# Reading an antibody interface with archaeal MoaD

A glycine sits among the aspartates of a surface loop on MoaD, an archaeal molybdopterin synthase subunit. With no side chain, it leaves its backbone open to a close approach. This loop and the helical surface beside it form the site for the antibody Fv examined here.

Target sequence: MEVTVYGPLRAATGGKHVTVDPDDETVRSVLDALVAAFPRAASHLVDDAGDLRPSVRVTVDGERADPDAAVPADAVVAVFPAMRGG

Starting design: VH: EVQLVESGGGLVKPGGSLRLSCAASGFTFSDYYLHWVRQTPEKRLEWVATISPSGGSTYFPDSVKGRFTISRDNAKNSLYLQMNSLRAEDTAVYYCARGSWLSHPLSGRNMFVWGQGTTVTVSS VL: DIVMTQTPLSLSVTPGQPASISCKSSQRLRLSVKGNYLNWYLQKPGQSPQLLIYYASVRKSGVPDRFSGSGSGTDFTLKISRVEAEDVGVYYCMQILQEPLTFGGGTKVEIK

Folding the sequences together gives this model.
């Protein structure tokens, strides 16, 4: 699955466009696969309790999607990380 | 606020049983791997048990396998450790711990949140 | 079982000076290009353990940048660039690669 990453995530992944292999067809599974491939992405996605940061956004075919939303195999997925404070 | 609160510790004789509870709040309980970790009087940390988000998979070290059971009630936001055939070496502070929202099998073992612990003493 | 060996057992540090803690594993903690499966925890006096570093080098959000983790394979290091009074406690490494999950024996850090 092709995923486009933005902001500080690009440094963690080493590029804007990456390929990941999610276990399921959900947004949560795509984010899991992103961190499995690129562990440094984790700090941009989860907070100090390990919870998904509220400012993280995922789009599926250009539309904002919730963590449990379906992600078809041919979807265009983009991930926008939490912006760093300050 | 994400919280875990253990209870049920106490004094028990060797061969006895004890049931620990961990009450969770501030997160969607059913999404997370949960763990029990104990700290011996010598301050060594030992992993005791892990349970998957659904409760469908459980994991134990050989030292407690067959004596301890981990379970969860996702409707009550509660984690449990049933300890049977207790031995002196089971004396410890028992912590419950929660993984990250990222629930890839190995990511679930990063223990981001810990309770305050409950003390179990196994003594004649 | 993967054995985790920490050195030193204790450390007494002048405030503002660096500290370095070693953790060695009996097996490699890397499966492939994925990160190293090692955590660092701090247990402050009277508190439960708290996660500082995961995947050997990723700071948990909110952990001060004076803490850094490094290393790969079997040899890992936690460094504190300038030790503060609130850094006192026992530091534990833990491997999460395979069951049973195992901790190092701990390193006590004190201010002198």
């Amino acid at each position: 699955m092709e995923v486009t990453v933005y902001g500080p995530l690009r440094a963690a992944t080493g590029g804007k466009h990456v390929t990941v292999d999610p276990d399921d067809e959900t947004v949560r599974s795509v984010l899991d696969a992103l961190v499995a491939a690129f562990p440094r992405a984790a700090s941009h996605l989860v907070d100090d309790a390990g919870d998904l940061r509220p400012s993280v956004r995922v789009t599926v075919d250009g539309e904002r999607a919730d963590p449990d939303a379906a992600v078809p195999a041919d979807a265009v997925v983009a991930v926008f990380p939490a912006m760093r404070g300050g | 606020e994400v919280q875990l609160v253990e209870s049920g510790g106490g004094l028990v004789k060797p061969g006895g049983s004890l049931r620990l509870s961990c009450a969770a709040s501030g997160f969607t309980f059913s999404d997370y791997y949960l763990h029990w970790v104990r700290q011996t009087p010598e301050k060594r940390l030992e992993w005791v048990a892990t349970i998957s988000p659904s409760g469908g998979s459980t994991y134990f070290p050989d030292s407690v396998k067959g004596r301890f059971t981990i379970s969860r009630d996702n409707a009550k936001n509660s984690l449990y450790l049933q300890m049977n055939s207790l031995r002196a070496e089971d004396t410890a502070v028992y912590y419950c711990a929660r993984g990250s929202w990222l629930s890839h099998p190995l990511s679930g073992r990063n223990m981001f949140v810990w309770g305050q612990g409950t003390t179990v003493t196994v003594s004649s | 079982d993967i054995v985790m060996t920490q050195t030193p057992l204790s450390l007494s540090v002048t405030p503002g000076q660096p500290a370095s803690i070693s953790c060695k594993s009996s097996q490699r903690l890397r499966l492939s290009v994925k990160g190293n499966y090692l955590n660092w925890y701090l247990q402050k006096p009277g508190q439960s353990p708290q996660l500082l570093i995961y995947y050997a080098s990723v700071r948990k959000s909110g952990v001060p940048d004076r803490f850094s983790g490094s290393g790969s394979g079997t040899d890992f290091t936690l460094k504190i660039s300038r030790v503060e009074a609130e850094d006192v406690g026992v530091y534990y490494c833990m491997q999460i690669l395979q069951e049973p999950l195992t901790f190092g024996g701990g390193t006590k850090v004190e201010i002198k």

All structures and binding effects are computed estimates that only experiments could confirm. The prefixes H: and L: mark the antibody's heavy and light chains, and residues without a prefix belong to MoaD. Numbering runs sequentially along each chain.

## CDR-H3 and CDR-L2 against the helical surface

The first design carries H:S103K. In CDR-H3, H:Ser103 makes a backbone hydrogen bond with Asp32. The mutant ranks worse than the start, which is retained. No reliable binding geometry emerges, so the cause is uncertain, but lysine may be too long for this position despite the nearby negative charge.

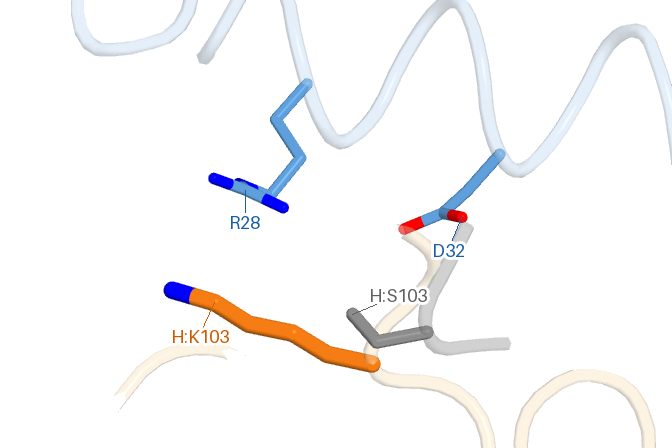
H:S103K is overlaid on the earlier pose near Arg28 and Asp32, with the old side chain gray, the new one orange and target residues blue. Dashes in these pictures mark polar contacts in a single prediction; a bond that most other predictions lack is treated as absent in the text.

In CDR-L2, L:Y55L replaces a tyrosine that rests against Val35 and Pro39. This design is a far poorer predicted binder than the start and is dropped. Its placement on MoaD is uncertain. A broad aromatic ring may cover the valine and proline in a way that branched leucine cannot.

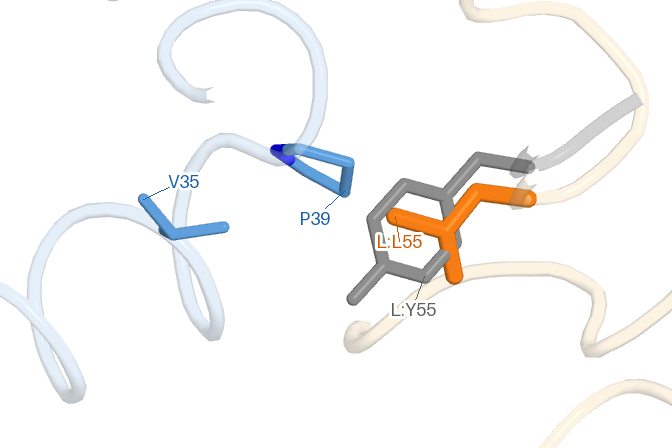
L:Y55L is shown beside Val35 and Pro39.

## CDR-H3 at the glycine loop

H:S100L changes a serine lying against Gly50. The mutation is expected to reduce affinity sharply, so the starting design stays. The complex cannot be modelled with confidence, but crowding is plausible: where a small residue meets the target's backbone, there may be little room for leucine.

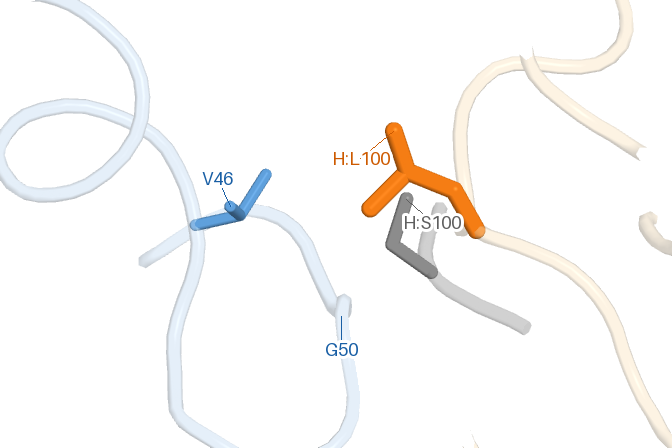
H:S100L is shown with Val46 and Gly50.

Nearby, H:F112L replaces the phenylalanine covering Ala49 and Gly50. It ranks far worse than the start and is set aside. There is no dependable pose to inspect, although a flat ring probably fits these small residues better than leucine does. Two hydrophobic side chains need not be interchangeable.

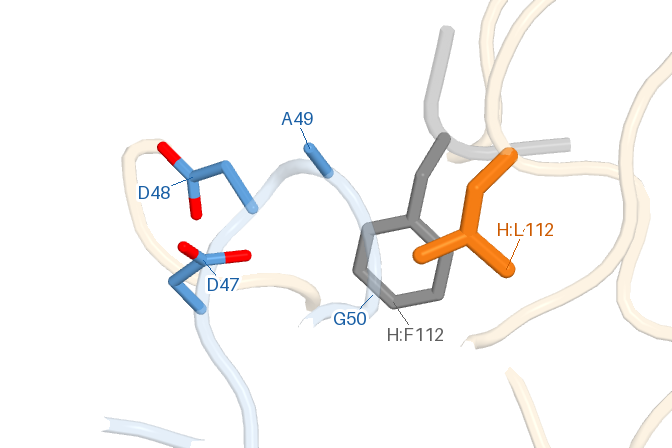
H:F112L appears beside Asp47, Asp48, Ala49 and Gly50.

## CDR-L1 beside the proline

L:G35A adds a methyl group to a glycine that only grazes Pro39. The design ranks better and becomes the best design so far. Alanine brushes both Ala36 and Pro39. Such faint contact may not explain the gain, and alanine could also help by restricting the flexibility of CDR-L1.

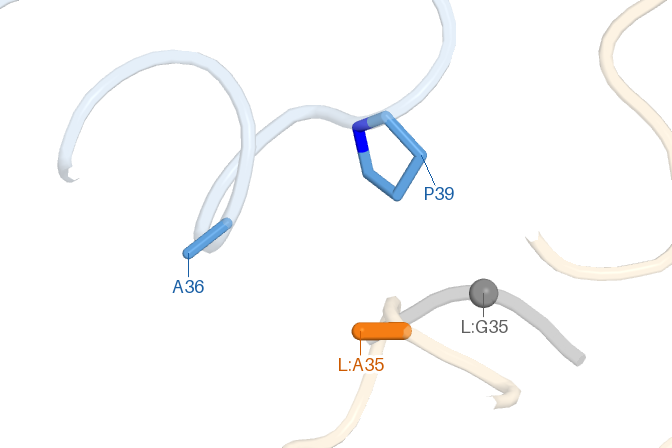
L:G35A is shown near Ala36 and Pro39.

## Along the acidic loop

With that alanine in place, L:S61K alters a CDR-L2 serine that contacts Asp47 and Asp48 and hydrogen bonds to Arg53. The result is a poorer predicted binder, and serine stays. Lysine still touches both aspartates, but it loses the hydrogen bond and brings a positive charge close to Arg53. That repulsion may outweigh any attraction to the acidic loop.

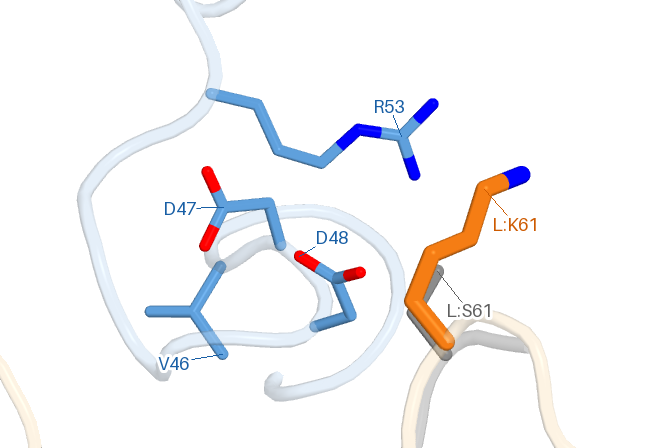
L:S61K is shown among Val46, Asp47, Asp48 and Arg53.

H:S100L, which replaces the serine against Gly50, is now tested in the presence of L:G35A. It ranks far worse than the best design so far and is discarded. Again no trustworthy pose results, consistent with a local shortage of space that the light-chain mutation does not relieve.

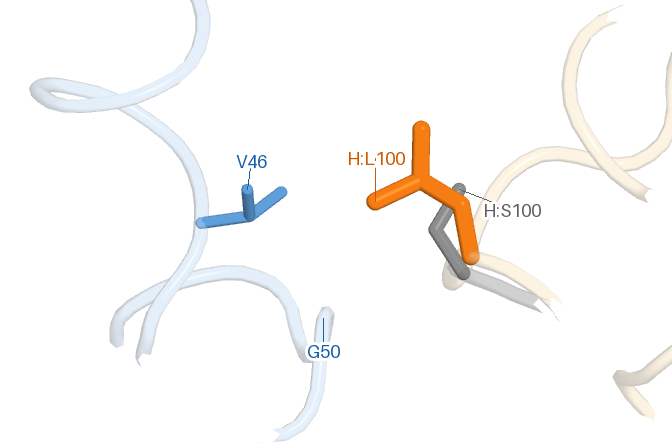
H:S100L appears next to Val46 and Gly50.

## CDR-L2 between helix and loop

L:S57E puts glutamate in place of a serine that has no consistent contact with MoaD. It is expected to enhance affinity and is carried forward. The glutamate lightly brushes Pro39 and Arg40, while H:His104 gains contact with Asp23 elsewhere. Attraction to the positive Arg40 is a reasonable explanation, although this model shows no salt bridge between them.

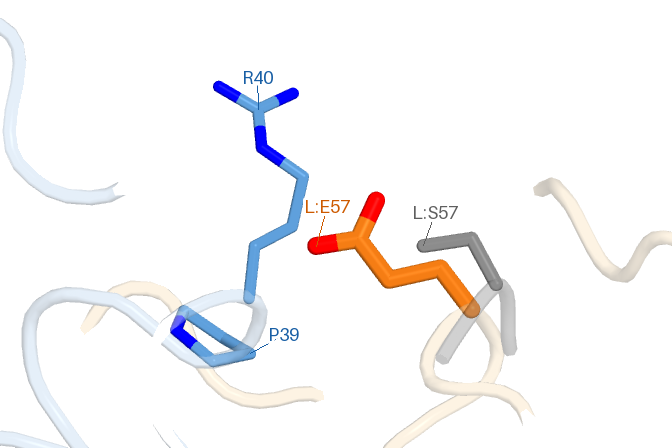
L:S57E is shown with Pro39 and Arg40.

L:K60R exchanges a lysine resting on Asp48 for another positive residue. This is a better predicted binder and becomes the best design so far. Arginine keeps the contact and adds a hydrogen bond to the Asp48 backbone. Meanwhile L:Glu57 settles against Arg40, and H:His104 loses its packing with Asp23. Since the charge is unchanged, the benefit probably reflects arginine's reach and hydrogen-bonding geometry.

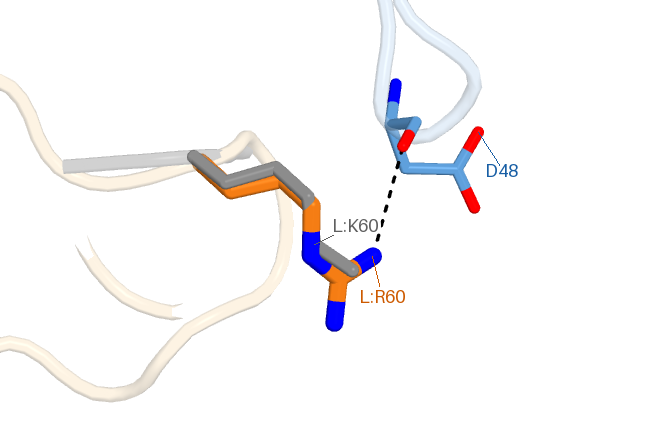
L:K60R is shown beside Asp48.

## Hydrophobic contacts in CDR-H3 and CDR-L2

H:W101S removes a large ring. H:Trp101 lies against Arg28, Leu31, Asp51, Leu52 and Pro67, with backbone hydrogen bonds to Arg28 and Gly50. The design ranks about the same, and tryptophan is retained. Serine preserves those bonds, touches Asp51 and hydrogen bonds to the Leu52 backbone, while L:Lys34 gains a backbone bond with Ala36. These additions may offset the lost ring packing and the lost links from H:Asp31 to Arg28, H:Leu102 to Val35 and the H:His104 backbone to Asp32.

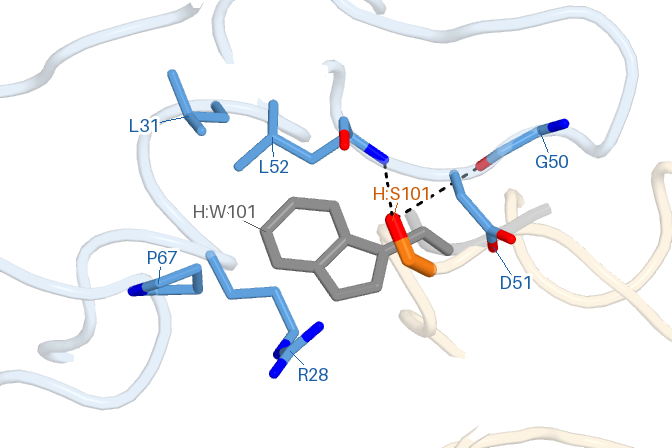
H:W101S is shown among Arg28, Leu31, Gly50, Asp51, Leu52 and Pro67.

L:V58L lengthens a valine that touches Pro39 in the best design so far. The mutation is expected to reduce affinity and is not kept. Leucine reaches Arg40 as well as Pro39, but L:Ser61 loses its hydrogen bond to Arg53. The extra bulk may shift CDR-L2, gaining local contact at a neighbour's expense.

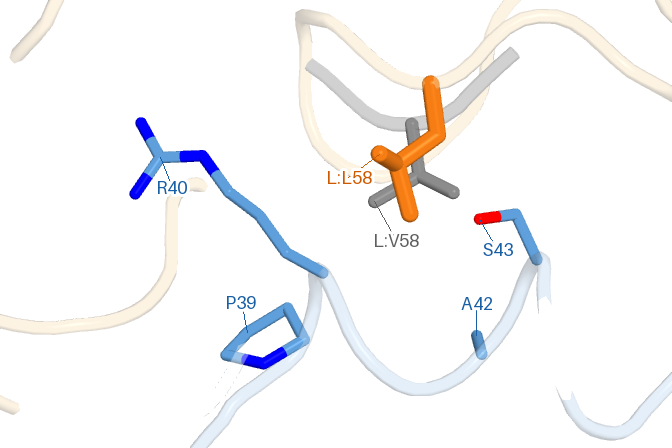
L:V58L appears with Pro39, Arg40, Ala42 and Ser43.

## The helix around Asp32 and Ala36

H:H104S replaces a histidine that hydrogen bonds to Asp23 and meets Asp32 through packing and a backbone hydrogen bond. The design ranks better, and the mutation joins those carried forward. Serine hydrogen bonds to Asp32. Elsewhere, L:Lys34 gains a backbone bond with Ala36, and L:Glu57 loses its packing against Arg40. A small hydroxyl may suit the Asp32 carboxylate and let neighbouring loops settle onto the helix.

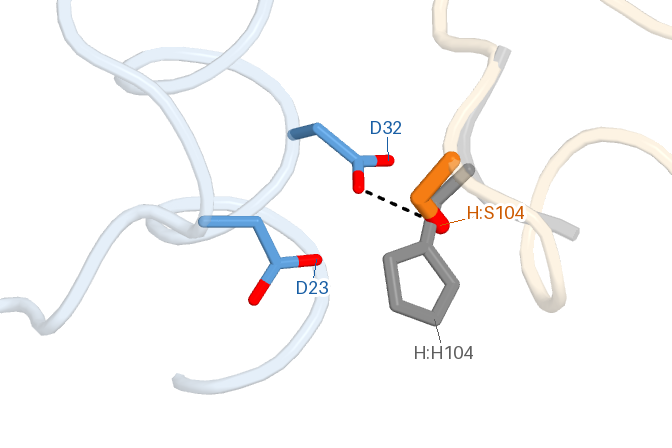
H:H104S is shown with Asp23 and Asp32.

H:L102G removes a side chain that contacts Leu31, Asp32, Val35 and Val46. Predicted affinity is essentially unchanged, and leucine stays. Glycine only skims Arg28 and Asp32, and H:Trp101 loses its backbone bond to Arg28. However, H:Ser103 now touches Arg28 and makes a backbone bond with Asp32, while H:Val2 reaches Ala49. This rearrangement may compensate for the missing leucine.

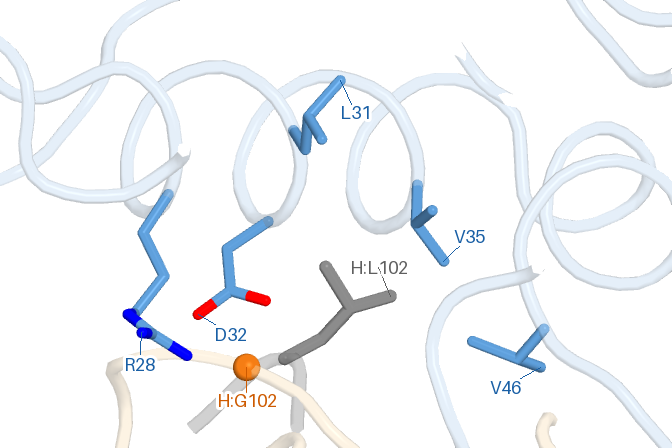
H:L102G is shown among Arg28, Leu31, Asp32, Val35 and Val46.

In CDR-L1, L:V33Y enlarges a valine sitting against Ala36 and Ala37. It is a comparable predicted binder and is not adopted. Tyrosine keeps these contacts and adds a hydrogen bond to the Asp21 backbone. That bond may do little more than replace bonds to water.

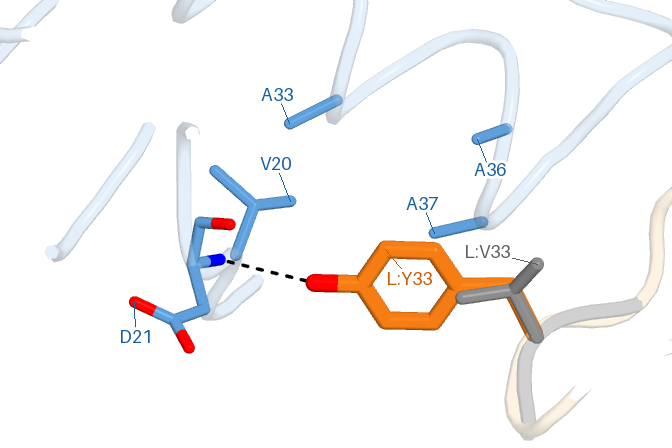
L:V33Y appears with Val20, Asp21, Ala33, Ala36 and Ala37.

## CDR-H3 around Asp51

H:R98K replaces an arginine that forms a salt bridge with Asp51 and a hydrogen bond to the Ala49 backbone. The ranking hardly moves, so arginine remains. Lysine reproduces both interactions, while H:Val2 gains contact with Ala49 and H:Ser100 loses contact with Gly50. Either positive side chain appears able to fill this role.

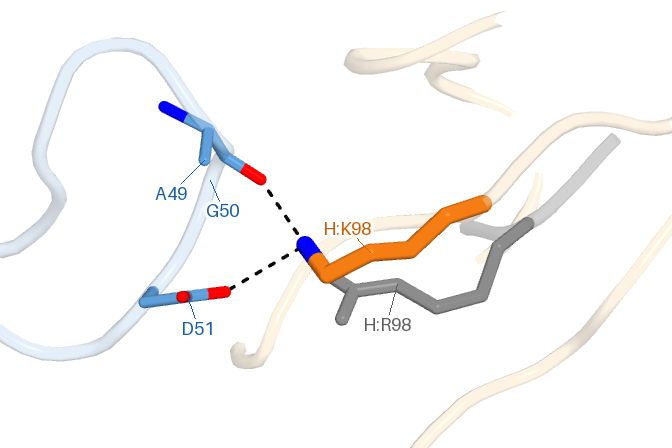
H:R98K is shown beside Ala49, Gly50 and Asp51.

H:W101Y substitutes a smaller aromatic ring for the tryptophan contacting Arg28, Leu31, Asp51, Leu52 and Pro67. This design ranks worse than the best design so far and is dropped. Tyrosine keeps the backbone bonds and all the packing partners except Leu31. Serine also loses Leu31 without a penalty, so that loss alone cannot explain the result. Perhaps tyrosine offers neither tryptophan's fit nor serine's bond to Leu52.

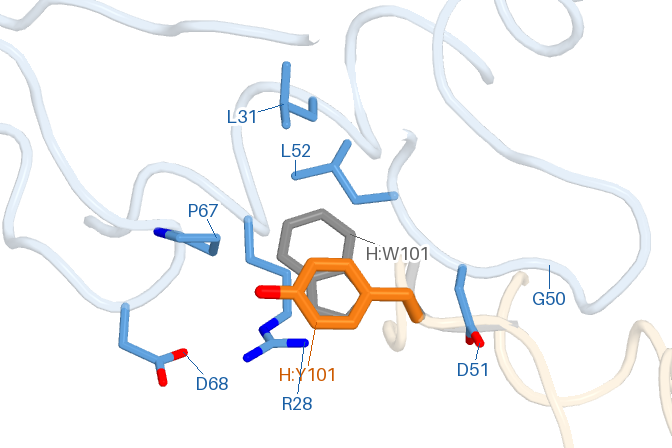
H:W101Y is shown among Arg28, Leu31, Gly50, Asp51, Leu52, Pro67 and Asp68.

## The whole interface

The best design overall carries H:H104S/L:G35A/L:S57E/L:K60R and ranks far better than the start.

Final design: VH: EVQLVESGGGLVKPGGSLRLSCAASGFTFSDYYLHWVRQTPEKRLEWVATISPSGGSTYFPDSVKGRFTISRDNAKNSLYLQMNSLRAEDTAVYYCARGSWLSSPLSGRNMFVWGQGTTVTVSS VL: DIVMTQTPLSLSVTPGQPASISCKSSQRLRLSVKANYLNWYLQKPGQSPQLLIYYAEVRRSGVPDRFSGSGSGTDFTLKISRVEAEDVGVYYCMQILQEPLTFGGGTKVEIK

Its interface is confidently predicted. In this model L:Glu57 forms a salt bridge with Arg40, both H:Ser104 and H:Ser107 hydrogen bond to Asp32, and the backbones of L:Lys34 and L:Ala35 bond to that of Ala36.

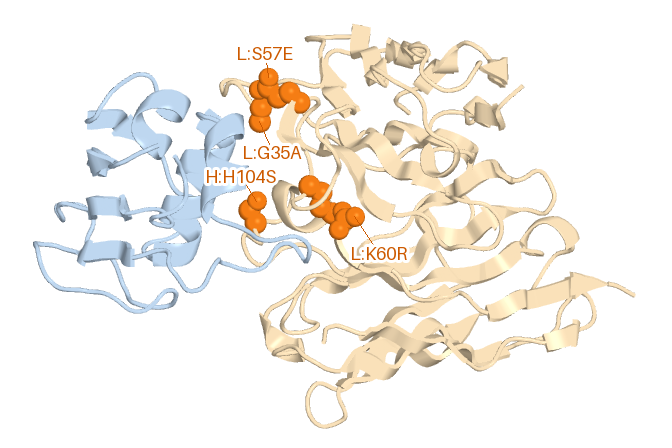
The final complex shows MoaD in pale blue and the antibody in pale orange, with side chains that differ from the start as orange spheres.

The predictions favor a close fit around Ala49 and Gly50, with a small serine at H:100, an aromatic ring at H:112 and backbone hydrogen bonding from H:101. On the helical surface, they favor L:Tyr55 over Val35 and Pro39, alanine at L:35 and compact valine at L:58.

The target's charged residues are best met by specific partners: arginine or lysine at H:98 for Asp51, serine at H:104 for Asp32, glutamate at L:57 for Arg40, serine at L:61 for Arg53, and arginine at L:60 for the Asp48 backbone. There is more latitude at H:102 and L:33, while H:101 accepts tryptophan or serine more readily than tyrosine.

Above all, the predictions argue against leucine at H:100 or in place of the rings at H:112 and L:55. They also disfavor leucine at L:58 and lysine at H:103 or L:61, where a nearby aspartate is not reason enough to add a positive charge.